Scientist: The target is phosphoglycolate phosphatase from Bacteroidales, or possibly one domain of it: MNLKLIITDFDGTLVNTFEANYQAYAEAFTQCDRKLTRDSYRQCFGYRYDDFMRAVGVDDADVRQRIRKIKGEVYPSYFEYLQSNEPLINFIRAFHRGGGKTAIASTARRLNLVNTLRYLHLTELFDCILAGEDVTHGKPNPEIYLKVMERMEVSARQTLIFEDSEVGFEAAEASGVQCVKINQAFYGY

The starting design is a 90-residue minibinder: MFDDGGARYSVHLEEDDKDFDVALYKRDGRIEADARNDDGDDVEVGVLPGEPDDDSDDPDIIRVFVLAKDSDGDFFLLRLTVNPNDIPDR

Predicted starting complex, target first:
Amino acid sequence: MNLKLIITDFDGTLVNTFEANYQAYAEAFTQCDRKLTRDSYRQCFGYRYDDFMRAVGVDDADVRQRIRKIKGEVYPSYFEYLQSNEPLINFIRAFHRGGGKTAIASTARRLNLVNTLRYLHLTELFDCILAGEDVTHGKPNPEIYLKVMERMEVSARQTLIFEDSEVGFEAAEASGVQCVKINQAFYGY
Amino acid sequence: MFDDGGARYSVHLEEDDKDFDVALYKRDGRIEADARNDDGDDVEVGVLPGEPDDDSDDPDIIRVFVLAKDSDGDFFLLRLTVNPNDIPDR
């Protein structure tokens, strides 16, 4: 297949962000006189923010907003916990160096995404970076993938998606693009 | 192409009518690849060792993705199903 565009998800696909996210949220919860256990967070990992808050018993909108703000502020302090998918990064780098177009399609908040990419020295690897704020509908809706392809002017049959989540696979399928599933084994090579 | 001297594969991409020769080897515990296009030129490659192949009953079989350029500079994704035990060290 003649390949012109690679699109990758971020959290769990290009970078394992679980521990960094947990530590930042745990601190944010503590600053709001609440406790977030690792087990509770693991059960909610991948939830939309309001579903996460509901699951851990945070119902007050002002507290939800405060937790989100604090988490964003402290998150960079925990970037040492980030684990890069070096095999995938090197694969994408070879493609980009050879003239291929590269993009990130993440439902993460733009600030967190940009700060993480900067810390890992990955910002210049990508020609296009779409975050949660760039779409009306999140995965499993294909909107984010369709927007990348439109911006990059590449058809679905010349595009490859990397994803690690079921909602991501559904979004890729709905976009008409072939998808490669990433799991923990990729990080251990 | 499957000749002596390691794990070699001939890949024909039917829809694109492209041919590549791929050699897989291990270096420092990682799978690496060399590739040649149908003009016989060595080409720049990217390699991503895949997950175990779900279509295989053999749990050792994995998919390997190889990114190779043709002589026109266009990238092609090659998918190989391999037993990592057949891949020699270098």
């Amino acid at each position: 297949m003649n390949l012109k565009l690679i699109i990758t998800d971020f959290d769990g696909t290009l970078v394992n962000t679980f521990e960094a996210n947990y530590q930042a949220y745990a601190e944010a919860f503590t600053q709001c006189d609440r406790k977030l256990t690792r087990d509770s967070y693991r059960q909610c990992f991948g939830y939309r923010y309001d579903d996460f808050m509901r699951a851990v018993g945070v119902d007050d909108a002002d507290v939800r907003q405060r937790i989100r703000k604090i988490k964003g502020e402290v998150y960079p302090s925990y970037f040492e916990y980030l684990q890069s998918n070096e095999p995938l990064i090197n694969f994408i780098r070879a493609f980009h160096r050879g003239g291929g177009k590269t993009a990130i399609a993440s439902t993460a908040r733009r600030l967190n995404l940009v700060n993480t990419l900067r810390y890992l020295h990955l910002t210049e690897l990508f020609d296009c970076i779409l975050a949660g704020e760039d779409v009306t509908h999140g995965k499993p809706n294909p909107e984010i993938y369709l927007k990348v392809m439109e911006r990059m002017e590449v058809s679905a049959r010349q595009t490859l998606i990397f994803e690690d989540s079921e909602v991501g696979f559904e979004a890729a399928e709905a976009s008409g693009v072939q998808c490669v599933k990433i799991n923990q084994a990729f990080y251990g090579y | 192409m499957f000749d002596d001297g390691g794990a070699r594969y001939s890949v024909h991409l039917e829809e694109d009518d492209k041919d590549f020769d791929v050699a897989l080897y291990k270096r420092d515990g990682r799978i690496e690849a060399d590739a040649r296009n149908d003009d016989g030129d060595d080409v720049e490659v990217g390699v991503l060792p895949g997950e175990p192949d779900d279509d295989s009953d053999d749990p050792d079989i994995i998919r390997v993705f190889v990114l190779a350029k043709d002589s026109d500079g266009d990238f092609f994704l090659l998918r190989l199903t391999v037993n990592p035990n057949d891949i020699p060290d270098r």

How does it sit?

Colleague: Every structure and outcome here is a computed prediction, untested by experiment. The binder lays its strands across a hydrophobic patch. Its L48 nestles among target P87, L88, F91, F162 and F186, while its F65 and L67 cover target F91 and neighbors. Binder F75 and L77 form backbone hydrogen bonds with target L3 and M1. Around the rim, binder D74 makes a salt bridge to target K4, and binder D16, E51, K69 and R79 hydrogen-bond to target M1, N183, G98 and Q178, respectively.

Scientist: Each candidate edits the best binder so far, the parent. Do L48Q, G50T, K69D and L77Y together improve or worsen binding?

Colleague: They worsen predicted binding greatly. No reliable pose emerges, so the new contacts are unknown. A polar glutamine probably suits leucine's greasy pocket poorly, but the other edits could contribute.

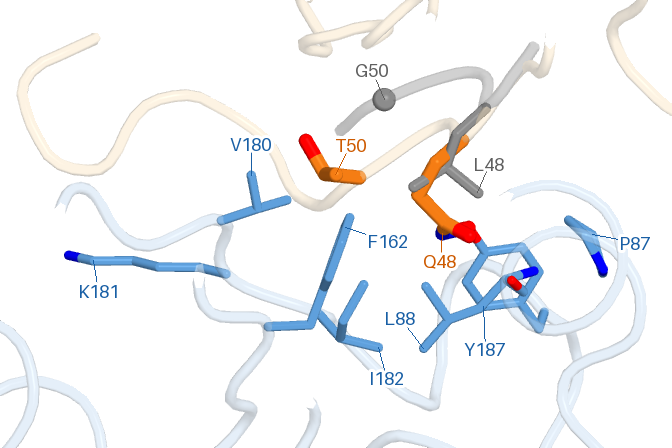
Binder edits L48Q and G50T near target P87, L88 and F162, with old side chains gray, new ones orange and target residues blue. Each close-up shows one of several predicted models, with close polar atoms joined by dashes; the text goes by what most predictions agree on, which may be fewer bonds.

Scientist: What's the verdict on E51A, K69Y, D74N and F75L?

Colleague: No real change is predicted. The binder gives up its hydrogen bond to target N183 and its salt bridge to target K4. Leucine at 75 keeps the backbone pairing and still meets target F95 and G98, and tyrosine at 69 preserves the bond to G98. The lost polar links may matter little, or be compensated.

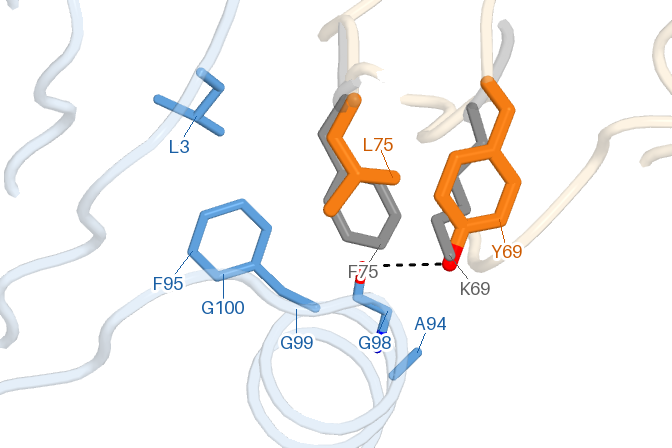
Binder edits F75L and K69Y beside target L3, F95 and G98.

Scientist: Does the candidate with L48E and R79Y bind less or more avidly than the parent?

Colleague: Far less avidly, by prediction, and it finds no dependable pose. Burying a charge where binder L48 sat would be costly, though replacing the arginine that bonded to target Q178 may also hurt.

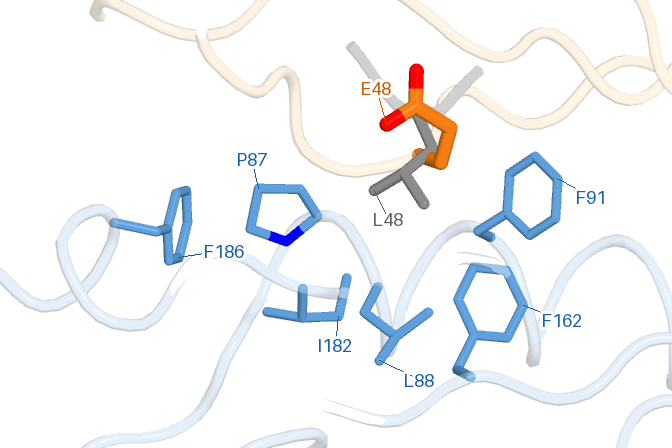
Binder edit L48E among target L88, F91, F162 and F186.

Scientist: How does G46M with F75V compare in affinity?

Colleague: It falls short of the parent in the prediction. Glycine 46 only grazed target F91 and A94, whereas methionine presses against both and target N90. Valine at 75 retains the backbone pairing and target F95 but no longer reaches G98. Either edit could be responsible.

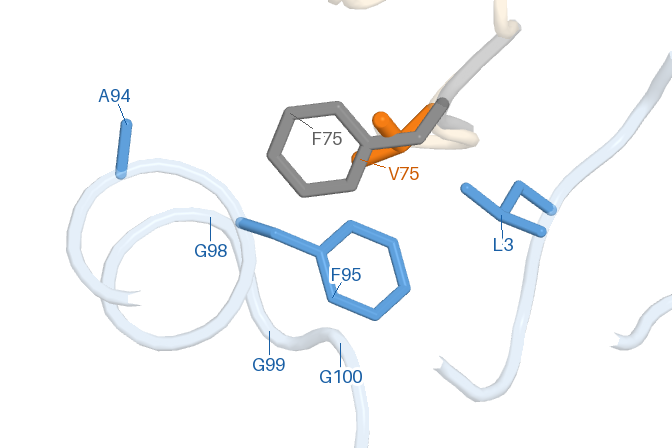
Binder edit F75V near target L3, F95 and G98.

Scientist: How do L13M and P49S stack up?

Colleague: Roughly level, as modelled. Methionine skims target M1 just as leucine did, and serine loses only the proline's faint touch on target F186.

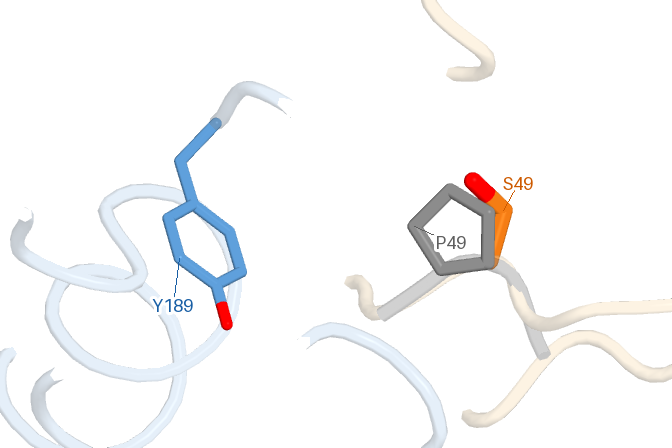
Binder edit P49S with target Y189.

Scientist: If the parent acquires D4E, G46D, L48V and E51L, which way would binding move?

Colleague: Sharply downward, the prediction says. Valine at 48 keeps only target F91 from the leucine's pocket, suggesting that a hydrophobic side chain also needs reach. Aspartate at 46 puts a charge against nonpolar target F91 and A94. Leucine at 51 trades the hydrogen bond for packing against target K181 and N183, and binder position 4 stays off the interface.

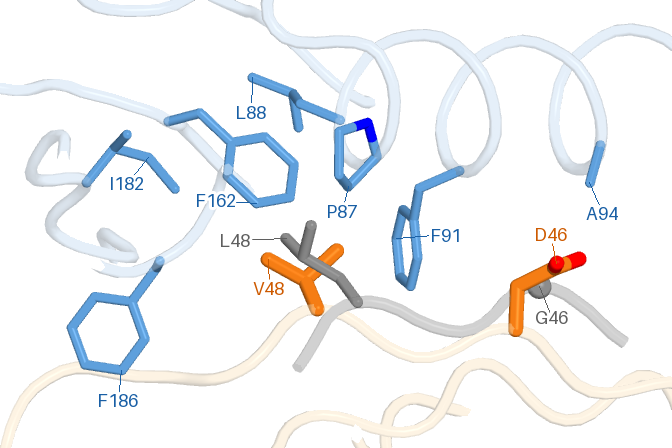
Binder edits L48V and G46D near target L88, F91, A94 and F162.

Scientist: Do R30Y, L48A, K69N and F75R help or hurt?

Colleague: They hurt predicted binding badly, leaving no trustworthy pose. Binder R30 was peripheral, but alanine would leave the pocket at 48 largely empty, and arginine at 75 would bring charge toward target F95. Both are plausible causes, as is losing the bond from binder K69.

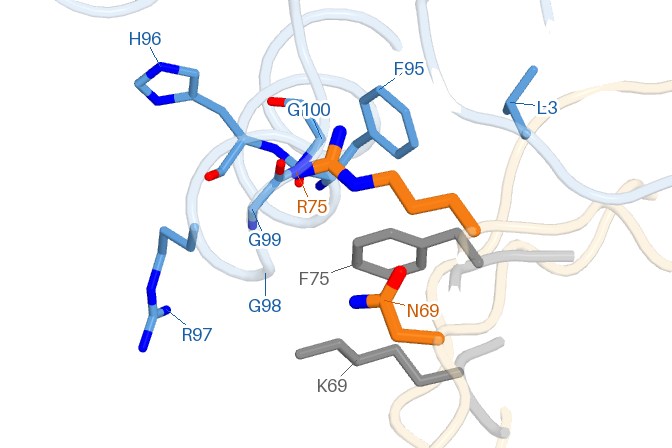
Binder edits F75R and K69N near target F95 and G98, with the candidate laid onto the parent's pose.

Scientist: What's the call on L13I and G50S?

Colleague: Favorable: stronger predicted binding, so this becomes the parent. Isoleucine still only brushes target M1. Serine adds a light touch on target K181 to glycine's on F186, while binder D16 loses its hydrogen bond to M1. These small shifts don't explain the gain.

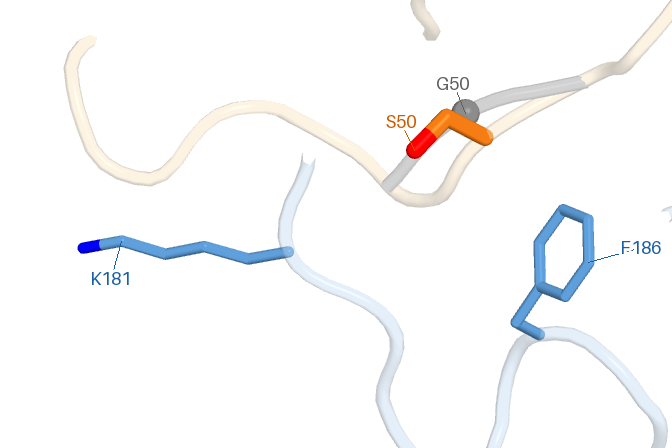
Binder edit G50S beside target K181 and F186.

Scientist: Is binding more or less avid with F65T and R79K?

Colleague: Much less avid, as computed. Phenylalanine 65 covered target F91 and V180, but threonine hardly reaches F91. Lysine loses arginine's hydrogen bond to target Q178. Binder L48 also slips from target P87 and L88, so the ring may help seat the hydrophobic core, though neither edit is isolated.

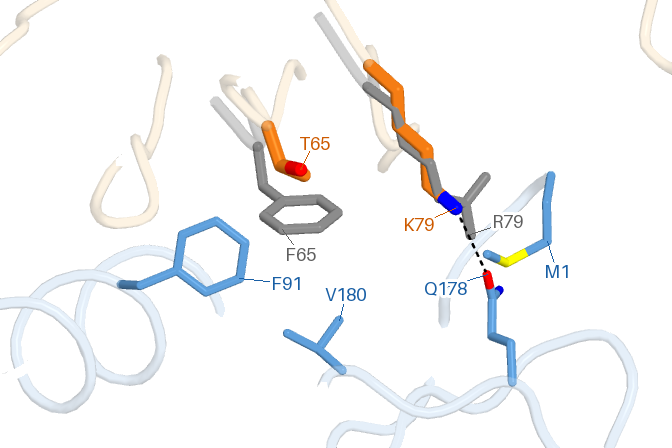
Binder edits F65T and R79K near target F91, Q178 and V180.

Scientist: Where do P49V and K69Y leave affinity?

Colleague: Below the parent's, by prediction. Neither new side chain holds a steady contact, so the bond to target G98 goes, as does binder D74's salt bridge. Tyrosine at 69 kept that bond in an earlier candidate, so its behavior seems to depend on context.

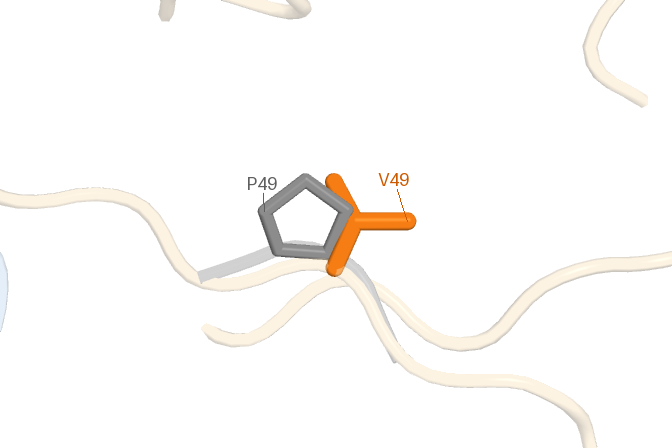
Binder edit P49V, with no target residue close enough to draw.

Scientist: How does E44Y with G46L measure up?

Colleague: It is predicted to trail the parent. The pose shifts: tyrosine settles on target A94, and the new leucine takes over target P87, L88 and F91 from binder L48, which moves to target I182. The two leucines appear to compete for one pocket.

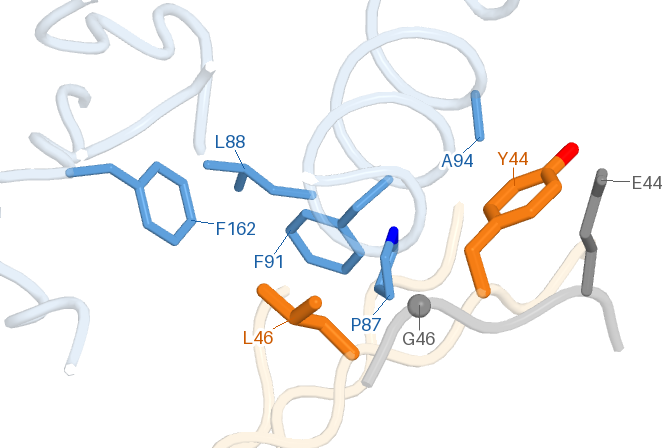
Binder edits G46L and E44Y near target P87, L88, F91 and A94, with the parent laid onto the new pose.

Scientist: Suppose the parent takes R30K, V47A, E51L and F75P. Where does binding go?

Colleague: It is expected to stay flat. Proline at 75 keeps a backbone bond to target L3 and adds one to N2, but leaves G98. Leucine at 51 rests against target N183 and F186 without glutamate's hydrogen bond, and positions 30 and 47 contribute little. The salt bridge goes, while binder L48 and P49 gain target Y187, perhaps balancing the losses.

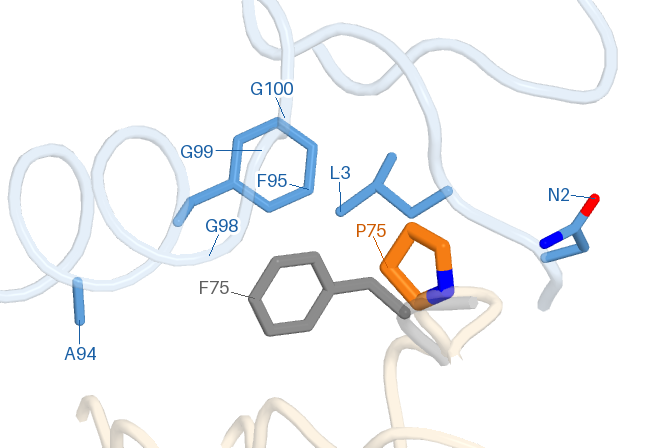
Binder edit F75P near target N2, L3 and F95.

Scientist: Do I13L, E51A, F75I and T81K improve or worsen things?

Colleague: They improve predicted binding and are carried forward. Isoleucine at 75 preserves the backbone pairing and the contacts with target F95 and G98, and its branched shape generally suits a strand. Alanine at 51 keeps only packing against target N183. Position 13 returns to leucine, still skimming target M1, and lysine 81 makes no steady contact. The contacts single out no cause.

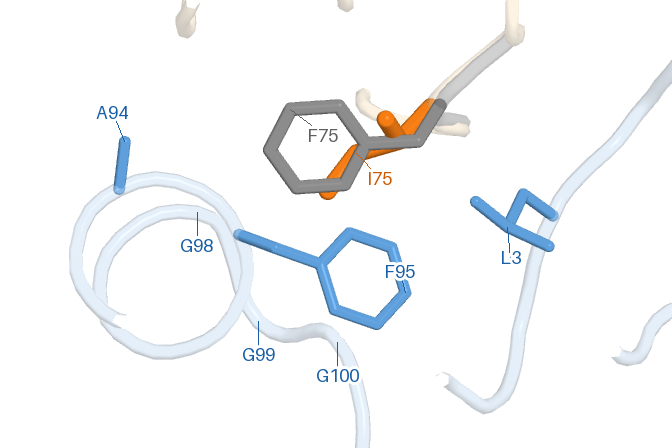
Binder edit F75I beside target L3, F95 and G98.

Scientist: What's the verdict on D16M, A51S, I75Y and L77F?

Colleague: Strongly unfavorable in the prediction. Methionine leans on target M1 and N2, and tyrosine adds a hydrogen bond to target A94, while serine loosens contact with target N183. Phenylalanine at 77 reaches target F91 and V180 but loses leucine's backbone bond to M1. The extra bulk may disturb the strand pairing.

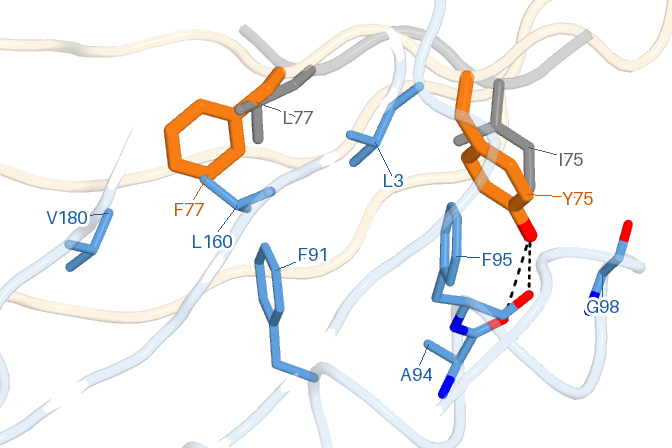
Binder edits I75Y and L77F near target L3, F91, A94 and L160.

Scientist: Do G46I and R63E make the binder less or more avid?

Colleague: Less avid, as modelled. Isoleucine bears on target F91 and A94, and glutamate loses arginine's slight contact with target K181. Every replacement of binder G46 so far accompanies a predicted decline, hinting at little room there, although none comes alone.

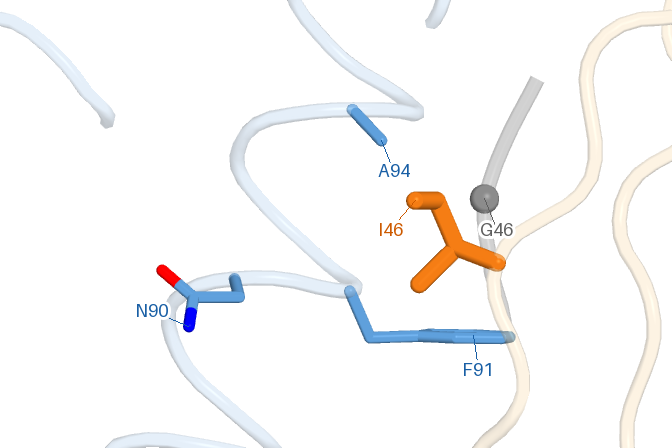
Binder edit G46I against target N90, F91 and A94.

Scientist: How does the candidate with D4S and H12R compare?

Colleague: It outperforms the parent in predicted affinity and replaces it. Neither position holds a steady target contact before or after. Binder R63 gains a hydrogen bond to the backbone of target K181, so the effect may be indirect, perhaps through the binder's fold or charge.

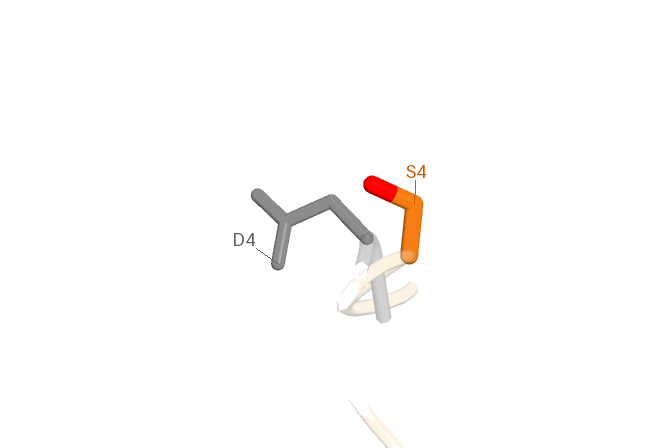
Binder edit D4S, with no target residue near enough to show.

Scientist: How do L67Y and F76I stack up?

Colleague: Far behind, by prediction. Tyrosine keeps leucine's contacts with target F91 and F95 and adds a hydrogen bond to A94. Isoleucine at 76 keeps target N2 but lets go of M1. Binder L48 and P49 also lose packing against target Y187 and F186, so the larger ring may be wedging the surfaces apart.

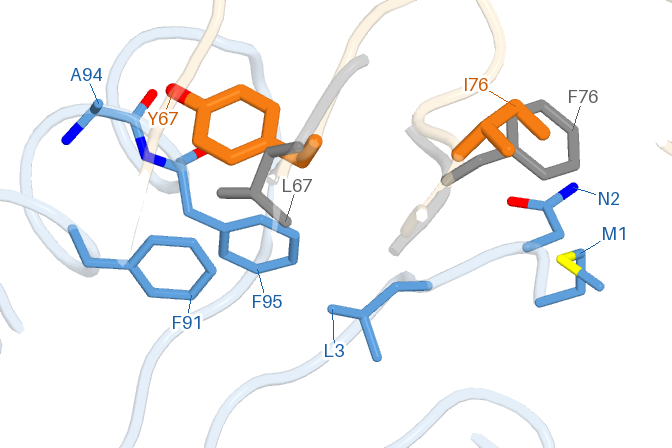
Binder edits L67Y and F76I near target M1, N2, F91 and F95.

Scientist: With P49V, A51L, R63H and L67Y, which way would binding move?

Colleague: Steeply downward, the prediction indicates. Valine loses proline's backbone bond to target Y187, histidine loses the bond to target K181, and leucine at 51 shifts from target N183 and F186 to A185. Tyrosine again spreads onto target A94 while binder L48 leaves Y187, which fits crowding without proving it.

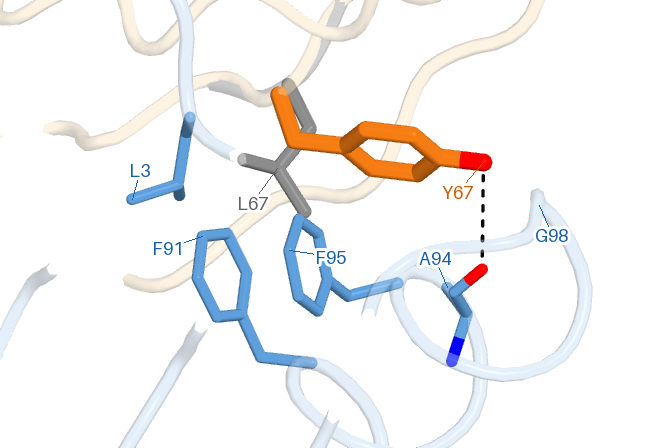
Binder edit L67Y beside target F91, A94 and F95.

Scientist: Which design is best overall?

Colleague: The parent carrying D4S, H12R, G50S, E51A, F75I and T81K, which has a confidently modelled interface and is predicted to bind far better than the start: MFDSGGARYSVRLEEDDKDFDVALYKRDGRIEADARNDDGDDVEVGVLPSAPDDDSDDPDIIRVFVLAKDSDGDIFLLRLKVNPNDIPDR

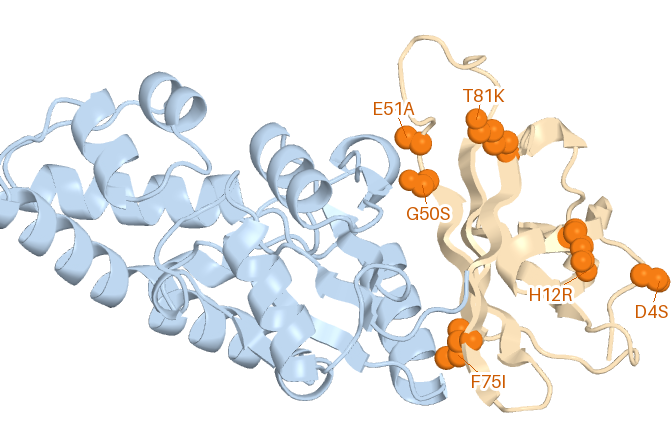
The whole final complex, with the target pale blue, the binder pale orange and side chains that differ from the start as orange spheres.

Scientist: So what does this target want from a binder?

Colleague: The predictions favor a closely fitted hydrophobic center around target F91: leucine at binder position 48 to fill the pocket, phenylalanine at 65, leucine at 67 and glycine at 46. They also favor backbone pairing with target M1 and L3, with a hydrophobic residue such as isoleucine at binder 75, phenylalanine at 76 and leucine at 77.

At the rim, the best design holds target Y187, K181, G98, K4 and Q178 through binder P49, R63, K69, D74 and R79, respectively, while alanine suffices at 51. Since edits come in groups, each preference is an inference. The predictions argue against polar, charged or shorter side chains at 48, a small polar one at 65, any tested replacement at 46, and larger aromatic rings at 67 or 77, even when these add contacts.